Substitutions in a minibinder against a YcxB-like protein

The target was the YcxB-like C-terminal domain-containing protein of Clostridium cavendishii.

Target sequence: MKVVINLKISYQNTLQEMAEFNLFTLQNSPNSKKKFKIRLFIIPLFTIASSIYMYFTFASTPIEFISASLSFGIMWLILYPKMYRFQIKQLFSKIATESKKDLIPITLTLTSDSILKETAVSSYKTSWSYITSVNVLKNIIIIYLNYNTALLVPIKVFRTPTEKKKFLDYVYQNIDINKK

Starting binder: SPSPFFSKEFFRELVKFAIKILKKFDLPKLKDDVYDLLSDLISSNGGVVDEKKMSILVDYYIFLDFFIDLVKAFD

Co-folded model of the target and the binder:
């Protein structure tokens, strides 16, 4: 006979935790990475193309204009990544702090077969084999089902680091067992 | 500037026209509306992220913030 070990936790996510989840998911999505690369390189490519066009089109194009154009492209490559990341981080931090709306209470029940998520209005059961990744952030544990869908567990639900470790060990163990 | 396309007067008039068009929109209100939509989306998505809608709203917020600053700089 086998003893089935179930783990049950109940919590409410905060807007800070939701903002952290959304920001992490957005920054790591393939679409956002592609858009970032396009924005990073389109300006330097434009400044190079414009400089080539001006050099060959106008016989007396001042070298100062070409030098300024190329220098702007180089400055963009260095500064744009820092400014873009700063702006997004600032926006999501503002959202996280300006509203303290409590979200719907969630109960997660972890069994050897599945994770059951229950709220007052819904119930979802997810097999361990559908979990794609687990990411531990500052305030939240993200258990991804796909690139944009996840189960969110706030770290504050664990009273001690040992409880957090026990939870994570249980999750990883069941992922490993059910991936076979 | 040797070329008519690069004259200070041409660029100044182009900028004035662009600012005139931008002032017809209530940019601060549009930015606040986008911010509210983004905040509602984050709070209502639960464990699901609409990455495309989120990305569009973030882009609009950043562009509106830039245009608001641009209009202020030319007032």

All structures and effects on binding were computed predictions; none was measured.

1. G46D and G47P changed the binder's central loop, where G46 grazed target M18 and L152 and G47 made a backbone hydrogen bond with target A150. Under these substitutions, predicted binding was better, and this became the running best. D46 formed a salt bridge with target K117, while P47 packed against target M18, F21, A150 and L152 and hydrogen-bonded to T149. Charge pairing and added nonpolar contact probably helped, though their shares were not separated.

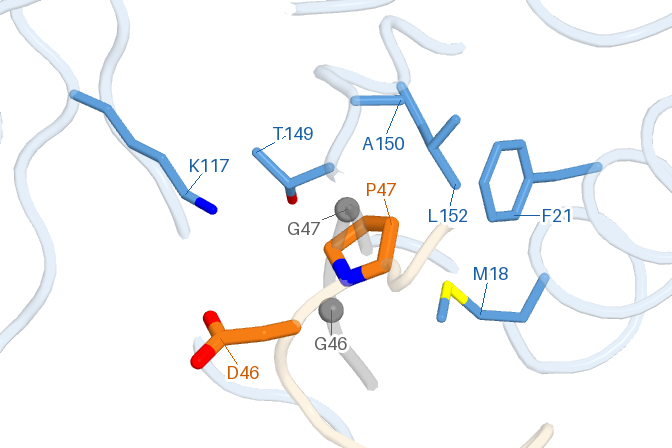
G46D and G47P near target M18, F21, K117, T149, A150 and L152, with old side chains gray, new ones orange and target residues blue. In every panel, a dashed line is a polar contact in that particular model; the description keeps to bonds found in a majority of the models.

2. S3P changed an N-terminal residue without steady contact, and I42V shortened a helix 2 side chain resting on target M18, A19, N22, F92 and I95. With both made, the binder was predicted to bind about equally well, and the running best stood. P3 reached target F58, and V42 kept all five partners, suggesting that one methyl group was dispensable.

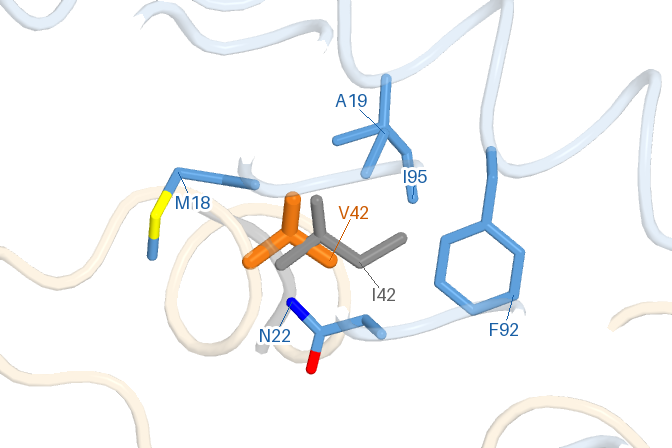
I42V beside target M18, A19, N22, F92 and I95.

3. In helix 3, E51F and I62S replaced residues lying against target S29 and against target Y84 and Q87, respectively. The modelled hold on the target was far looser, and both were dropped. F51 touched target T25 and S29, but S62 had no steady partner. Lost packing at 62 or an unsuitable ring near polar residues could have been responsible.

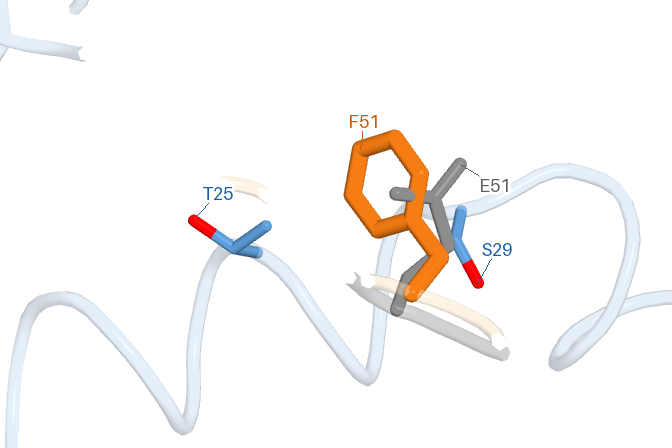
E51F beside target T25 and S29.

4. F6Y, Y35E, V48I and S55N came together. Binder Y35, in helix 2, had packed on target L91, K94 and I95 and hydrogen-bonded to E98. Binder F6 had touched target M54, F58 and P62, V48 had made little contact, and S55 had bonded to target K35. Predicted binding was far worse, so none was kept. E35 paired with target K94 but left the hydrophobic patch and sat near E98, plausibly causing repulsion. Y6 lost contact, I48 stayed peripheral, and N55 shifted to target L26 and S32.

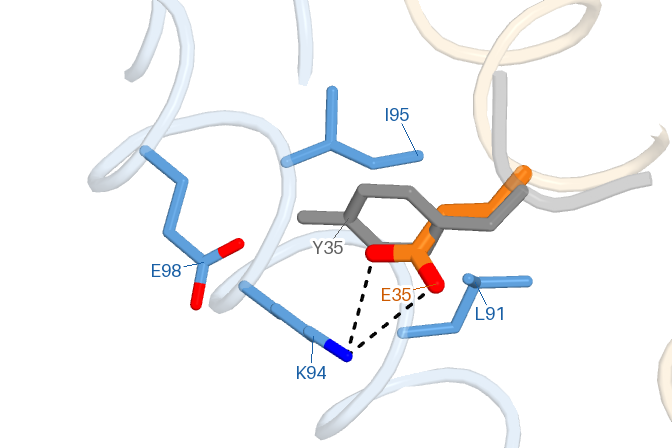
Y35E beside target L91, K94, I95 and E98.

5. F10W changed a helix 1 residue with no steady target contact, while I42V again trimmed the side chain against target F92, I95 and their neighbors. The binder was expected to bind about as well, leaving the running best unchanged. W10 stayed off the interface and V42 kept the same partners, which likely explained the tolerance.

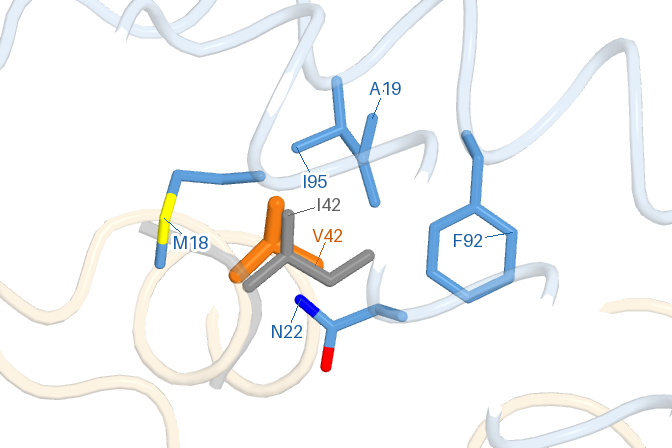
I42V among target M18, A19, N22, F92 and I95.

6. Y35I, S44P, D46N and K52E replaced the ring on target L91 and I95, the salt bridge partner of target K117, and two marginal residues, 44 and 52. The predicted hold was far looser, and the set was discarded. I35 touched only target K94, N46 scarcely reached K117, and binder S43 lost its contacts beside P44. These losses apparently outweighed a new salt bridge from E52 to target K35.

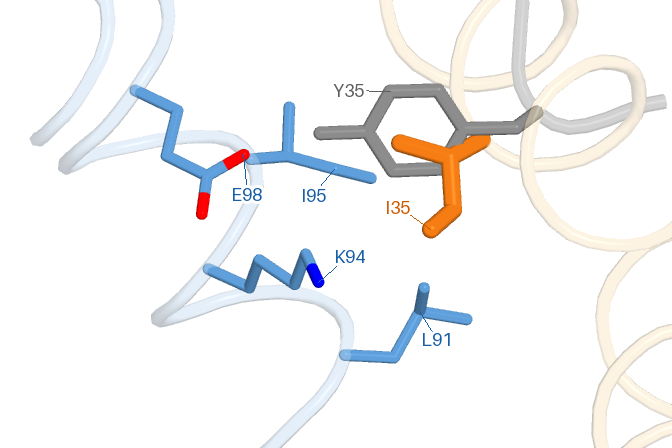
Y35I beside target L91, K94, I95 and E98.

7. L38F enlarged a helix 2 residue packed on target L91, and N45I replaced a loop residue hydrogen-bonded to the backbone of target I104. Under this pair, computed binding was far worse, and neither was retained. F38 added target F92 and I95, while I45 touched I104 without the bond. Crowding by the ring or the missing bond may have hurt; more contacts did not mean a better fit.

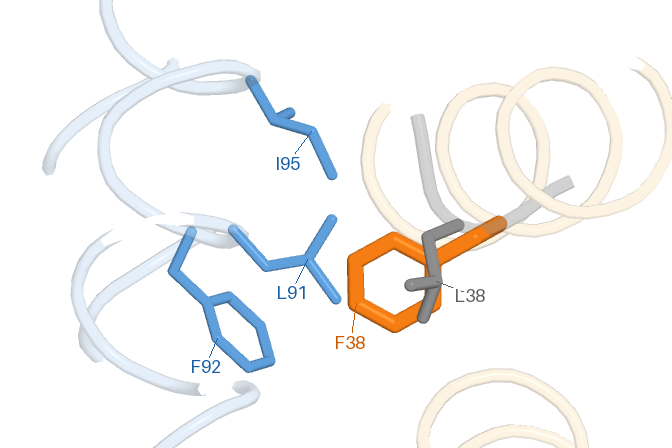
L38F beside target L91, F92 and I95.

8. I42V, S43D, P47G and I62L were combined. Binder I42 and P47 had filled nonpolar sites around target M18, S43 had bonded to target S99, and I62 had rested on target Y84 and Q87. The binder was predicted to bind about equally well, and the running best remained. V42 and L62 kept those contacts, D43 touched target L15 and K101, and G47 regained its bond to target A150. The K117 salt bridge also disappeared, so neither it nor the proline seemed indispensable here.

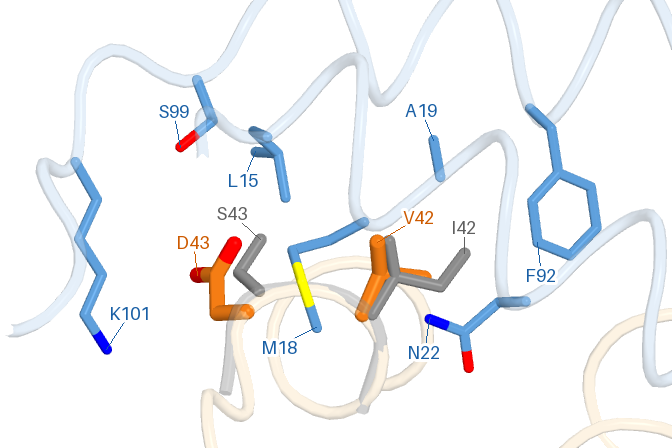
I42V and S43D near target L15, M18, A19, N22, F92, S99 and K101.

9. F6G, S43T, M54L and I62L were tried. Binder F6 had touched target M54, F58 and P62, and S43 target S99 and K101. In helix 3, binder M54 had packed on target N22, L26 and F92, and I62 on target Y84 and Q87. The modelled hold was tighter, and this became the running best. G6 lost contact, both leucines kept their predecessors' partners, and T43 packed on target L15 with a backbone bond to K101. Better nonpolar fit was plausible, but no single substitution could be credited.

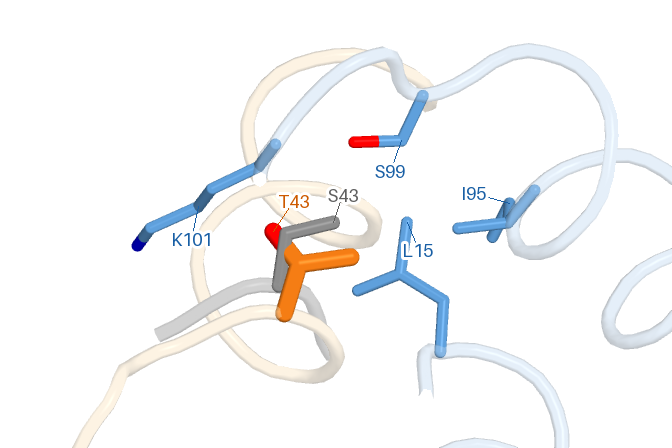
S43T near target L15, I95, S99 and K101.

10. P4H replaced an N-terminal contact with target F58, and S44G a loop residue brushing target M18, K101 and L103. Predicted binding was essentially unaffected, and neither was carried forward. H4 made no steady contact and G44 remained marginal, suggesting that neither original side chain contributed much.

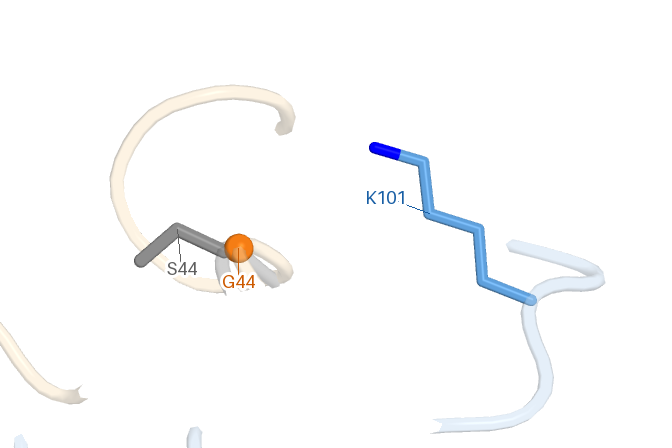
S44G near target K101.

11. Y35R, E51A, V58L and Y61F were introduced. Binder Y35 and Y61 had shared target L91, E51 had touched target S29, and V58 had packed on target L26, I88 and F92. The binder was expected to bind worse, so the running best stayed. R35 paired with target E98 but left L91, A51 touched target T25, F61 kept L91, and L58 retained only I88. Binder L38 also lost its packing, so erosion of the hydrophobic interface was a likely cause.

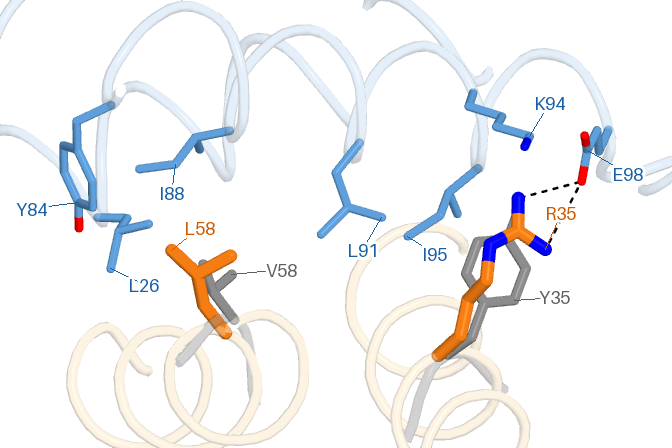
Y35R and V58L near target L26, Y84, I88, L91, K94, I95 and E98.

12. Y35F removed the hydroxyl bonded to target E98, and D46N the charge paired with target K117. The predicted hold was neither clearly tighter nor looser, and the running best stood. F35 still packed on target L91, K94 and I95, and N46 hydrogen-bonded to K117. The ring and a neutral polar contact apparently sufficed.

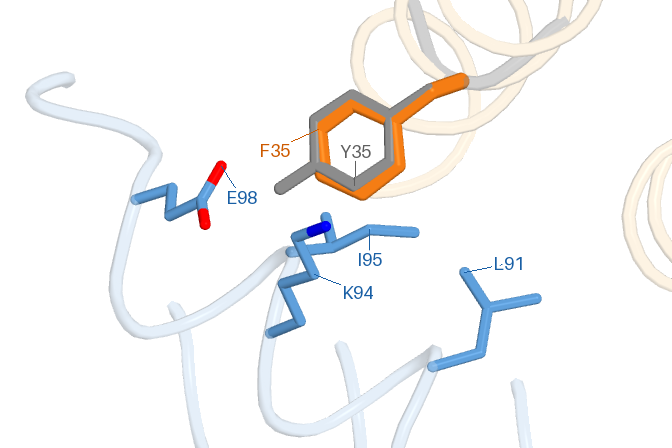
Y35F beside target L91, K94, I95 and E98.

13. S1D changed the free N-terminus, and L62M the helix 3 residue on target Y84 and Q87. Under these substitutions, computed binding was about the same, and neither was kept. D1 found no partner, while M62 lay against target Q87, I88 and L91, probably trading one nonpolar fit for another.

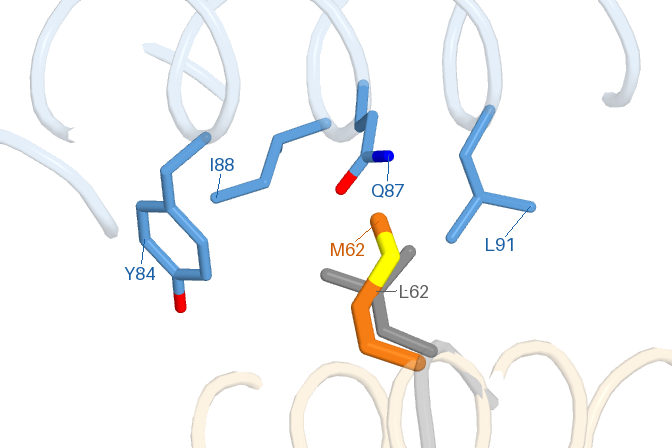
L62M beside target Y84, Q87, I88 and L91.

14. Y35N removed the ring from target L91, K94 and I95, and T43R lengthened the loop residue touching target L15 and K101. The binder was predicted to bind about equally well, leaving the running best in place. N35 made only glancing contact, but R43 added packing on target I95 and S99 and bonded to the I95 backbone. Either arginine compensated, or the ring mattered less than earlier trials had suggested.

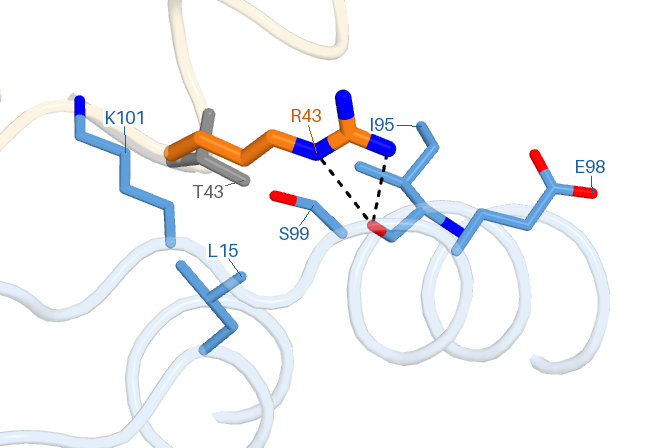
T43R near target L15, I95, E98, S99 and K101.

15. I42K and N45H replaced the residue packed on target N22, F92 and I95 and the one bonded to the target I104 backbone. The modelled hold was far looser, and both were dropped. K42 bonded to N22 but lost F92 and I95, and H45 touched I104 without bonding. A charge in a hydrophobic site was the likelier problem, though it was not tested alone.

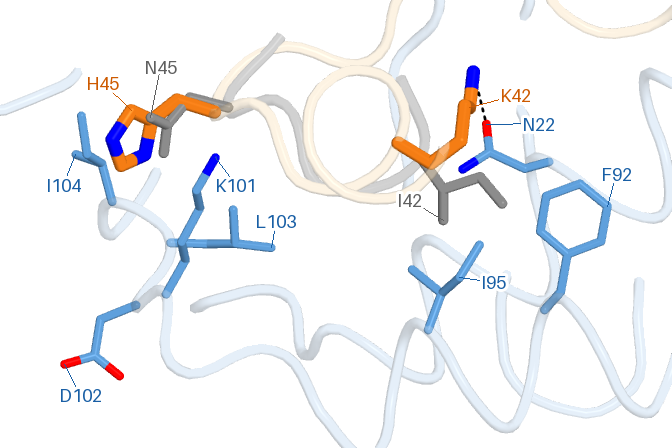
I42K and N45H near target N22, F92, I95 and K101 to I104.

16. F5P, L14V, S44G and I56D changed residues in the N-terminal loop, helix 1, the central loop and helix 3, none with more than slight target contact. Predicted binding was better, and this became the running best. D56 formed a salt bridge with target K35, while the other three stayed marginal or out of contact. An extra acid facing a basic patch plausibly helped, although it was not isolated.

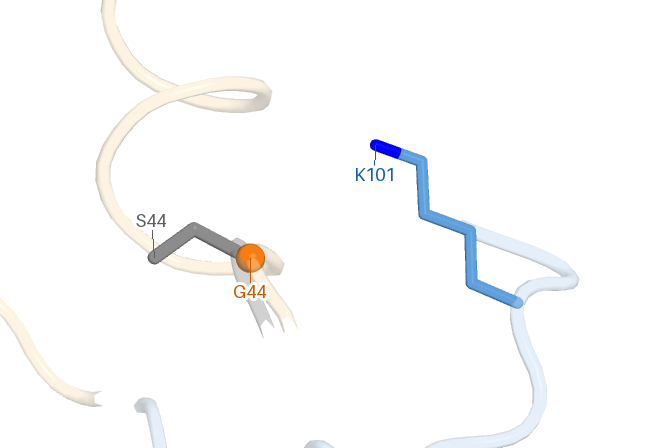
S44G beside target K101.

17. S3P, S39D, I42V and N45K were combined. Binder S3 had been free, S39 had brushed target I95, I42 had packed on target N22, F92 and I95, and N45 had bonded to target I104. The binder was expected to bind about as well, so none was retained. P3 stayed free, V42 kept its packing, and K45 lost contact. D39 bonded to target S99 and paired with K101, possibly offsetting that loss.

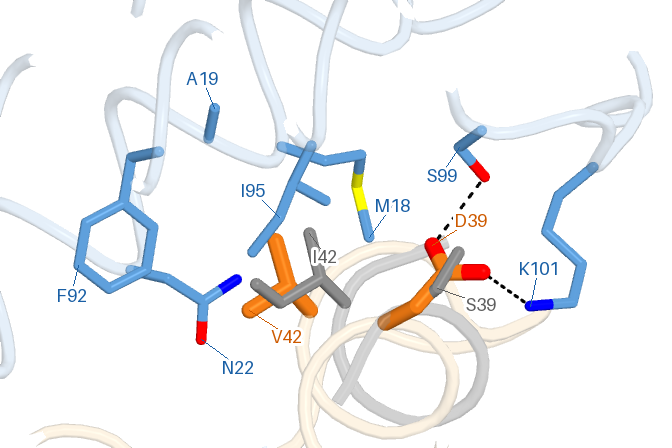
I42V and S39D near target M18, A19, N22, F92, I95, S99 and K101.

The overall best came from trial 16 and was predicted to bind far better than the start, with a confidently modelled interface.

Final binder: SPSPPGSKEFFREVVKFAIKILKKFDLPKLKDDVYDLLSDLITGNDPVVDEKKLSDLVDYYLFLDFFIDLVKAFD

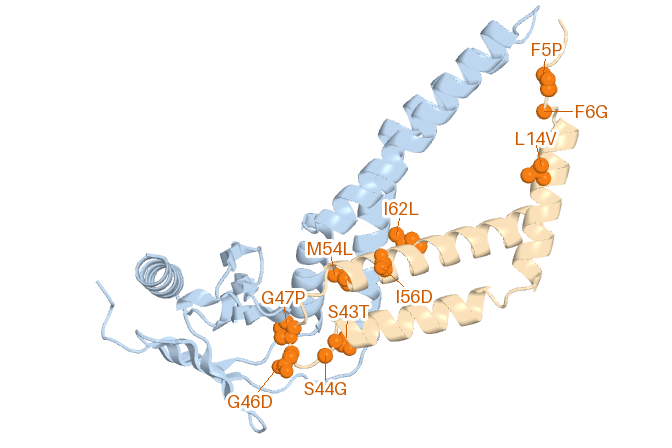
The final complex, with the target pale blue, the binder pale orange and side chains differing from the start as orange spheres.

The predictions favored nonpolar binder side chains over target L26, L91, F92 and I95: leucine at 38 and 54, isoleucine or valine at 42, and valine at 58. Position 35 accepted tyrosine or phenylalanine, with asparagine tolerated alongside R43, and 62 accepted leucine, isoleucine or methionine. In the binder's loop, the favored design had T43 on target L15, P47 on target M18 and F21, and V49 backbone-bonded to target N148. Its polar contacts paired D46 with target K117, N45 with I104, and D56 and D59 with the basic patch of target K35 and R39. The N-terminal residues seemed to matter little.

The predictions disfavored designs with a charge at binder 35 or 42, isoleucine at 35, larger residues at 38 or 58, phenylalanine at 51 or serine at 62. Each came with other substitutions, so these remained cautions rather than isolated effects.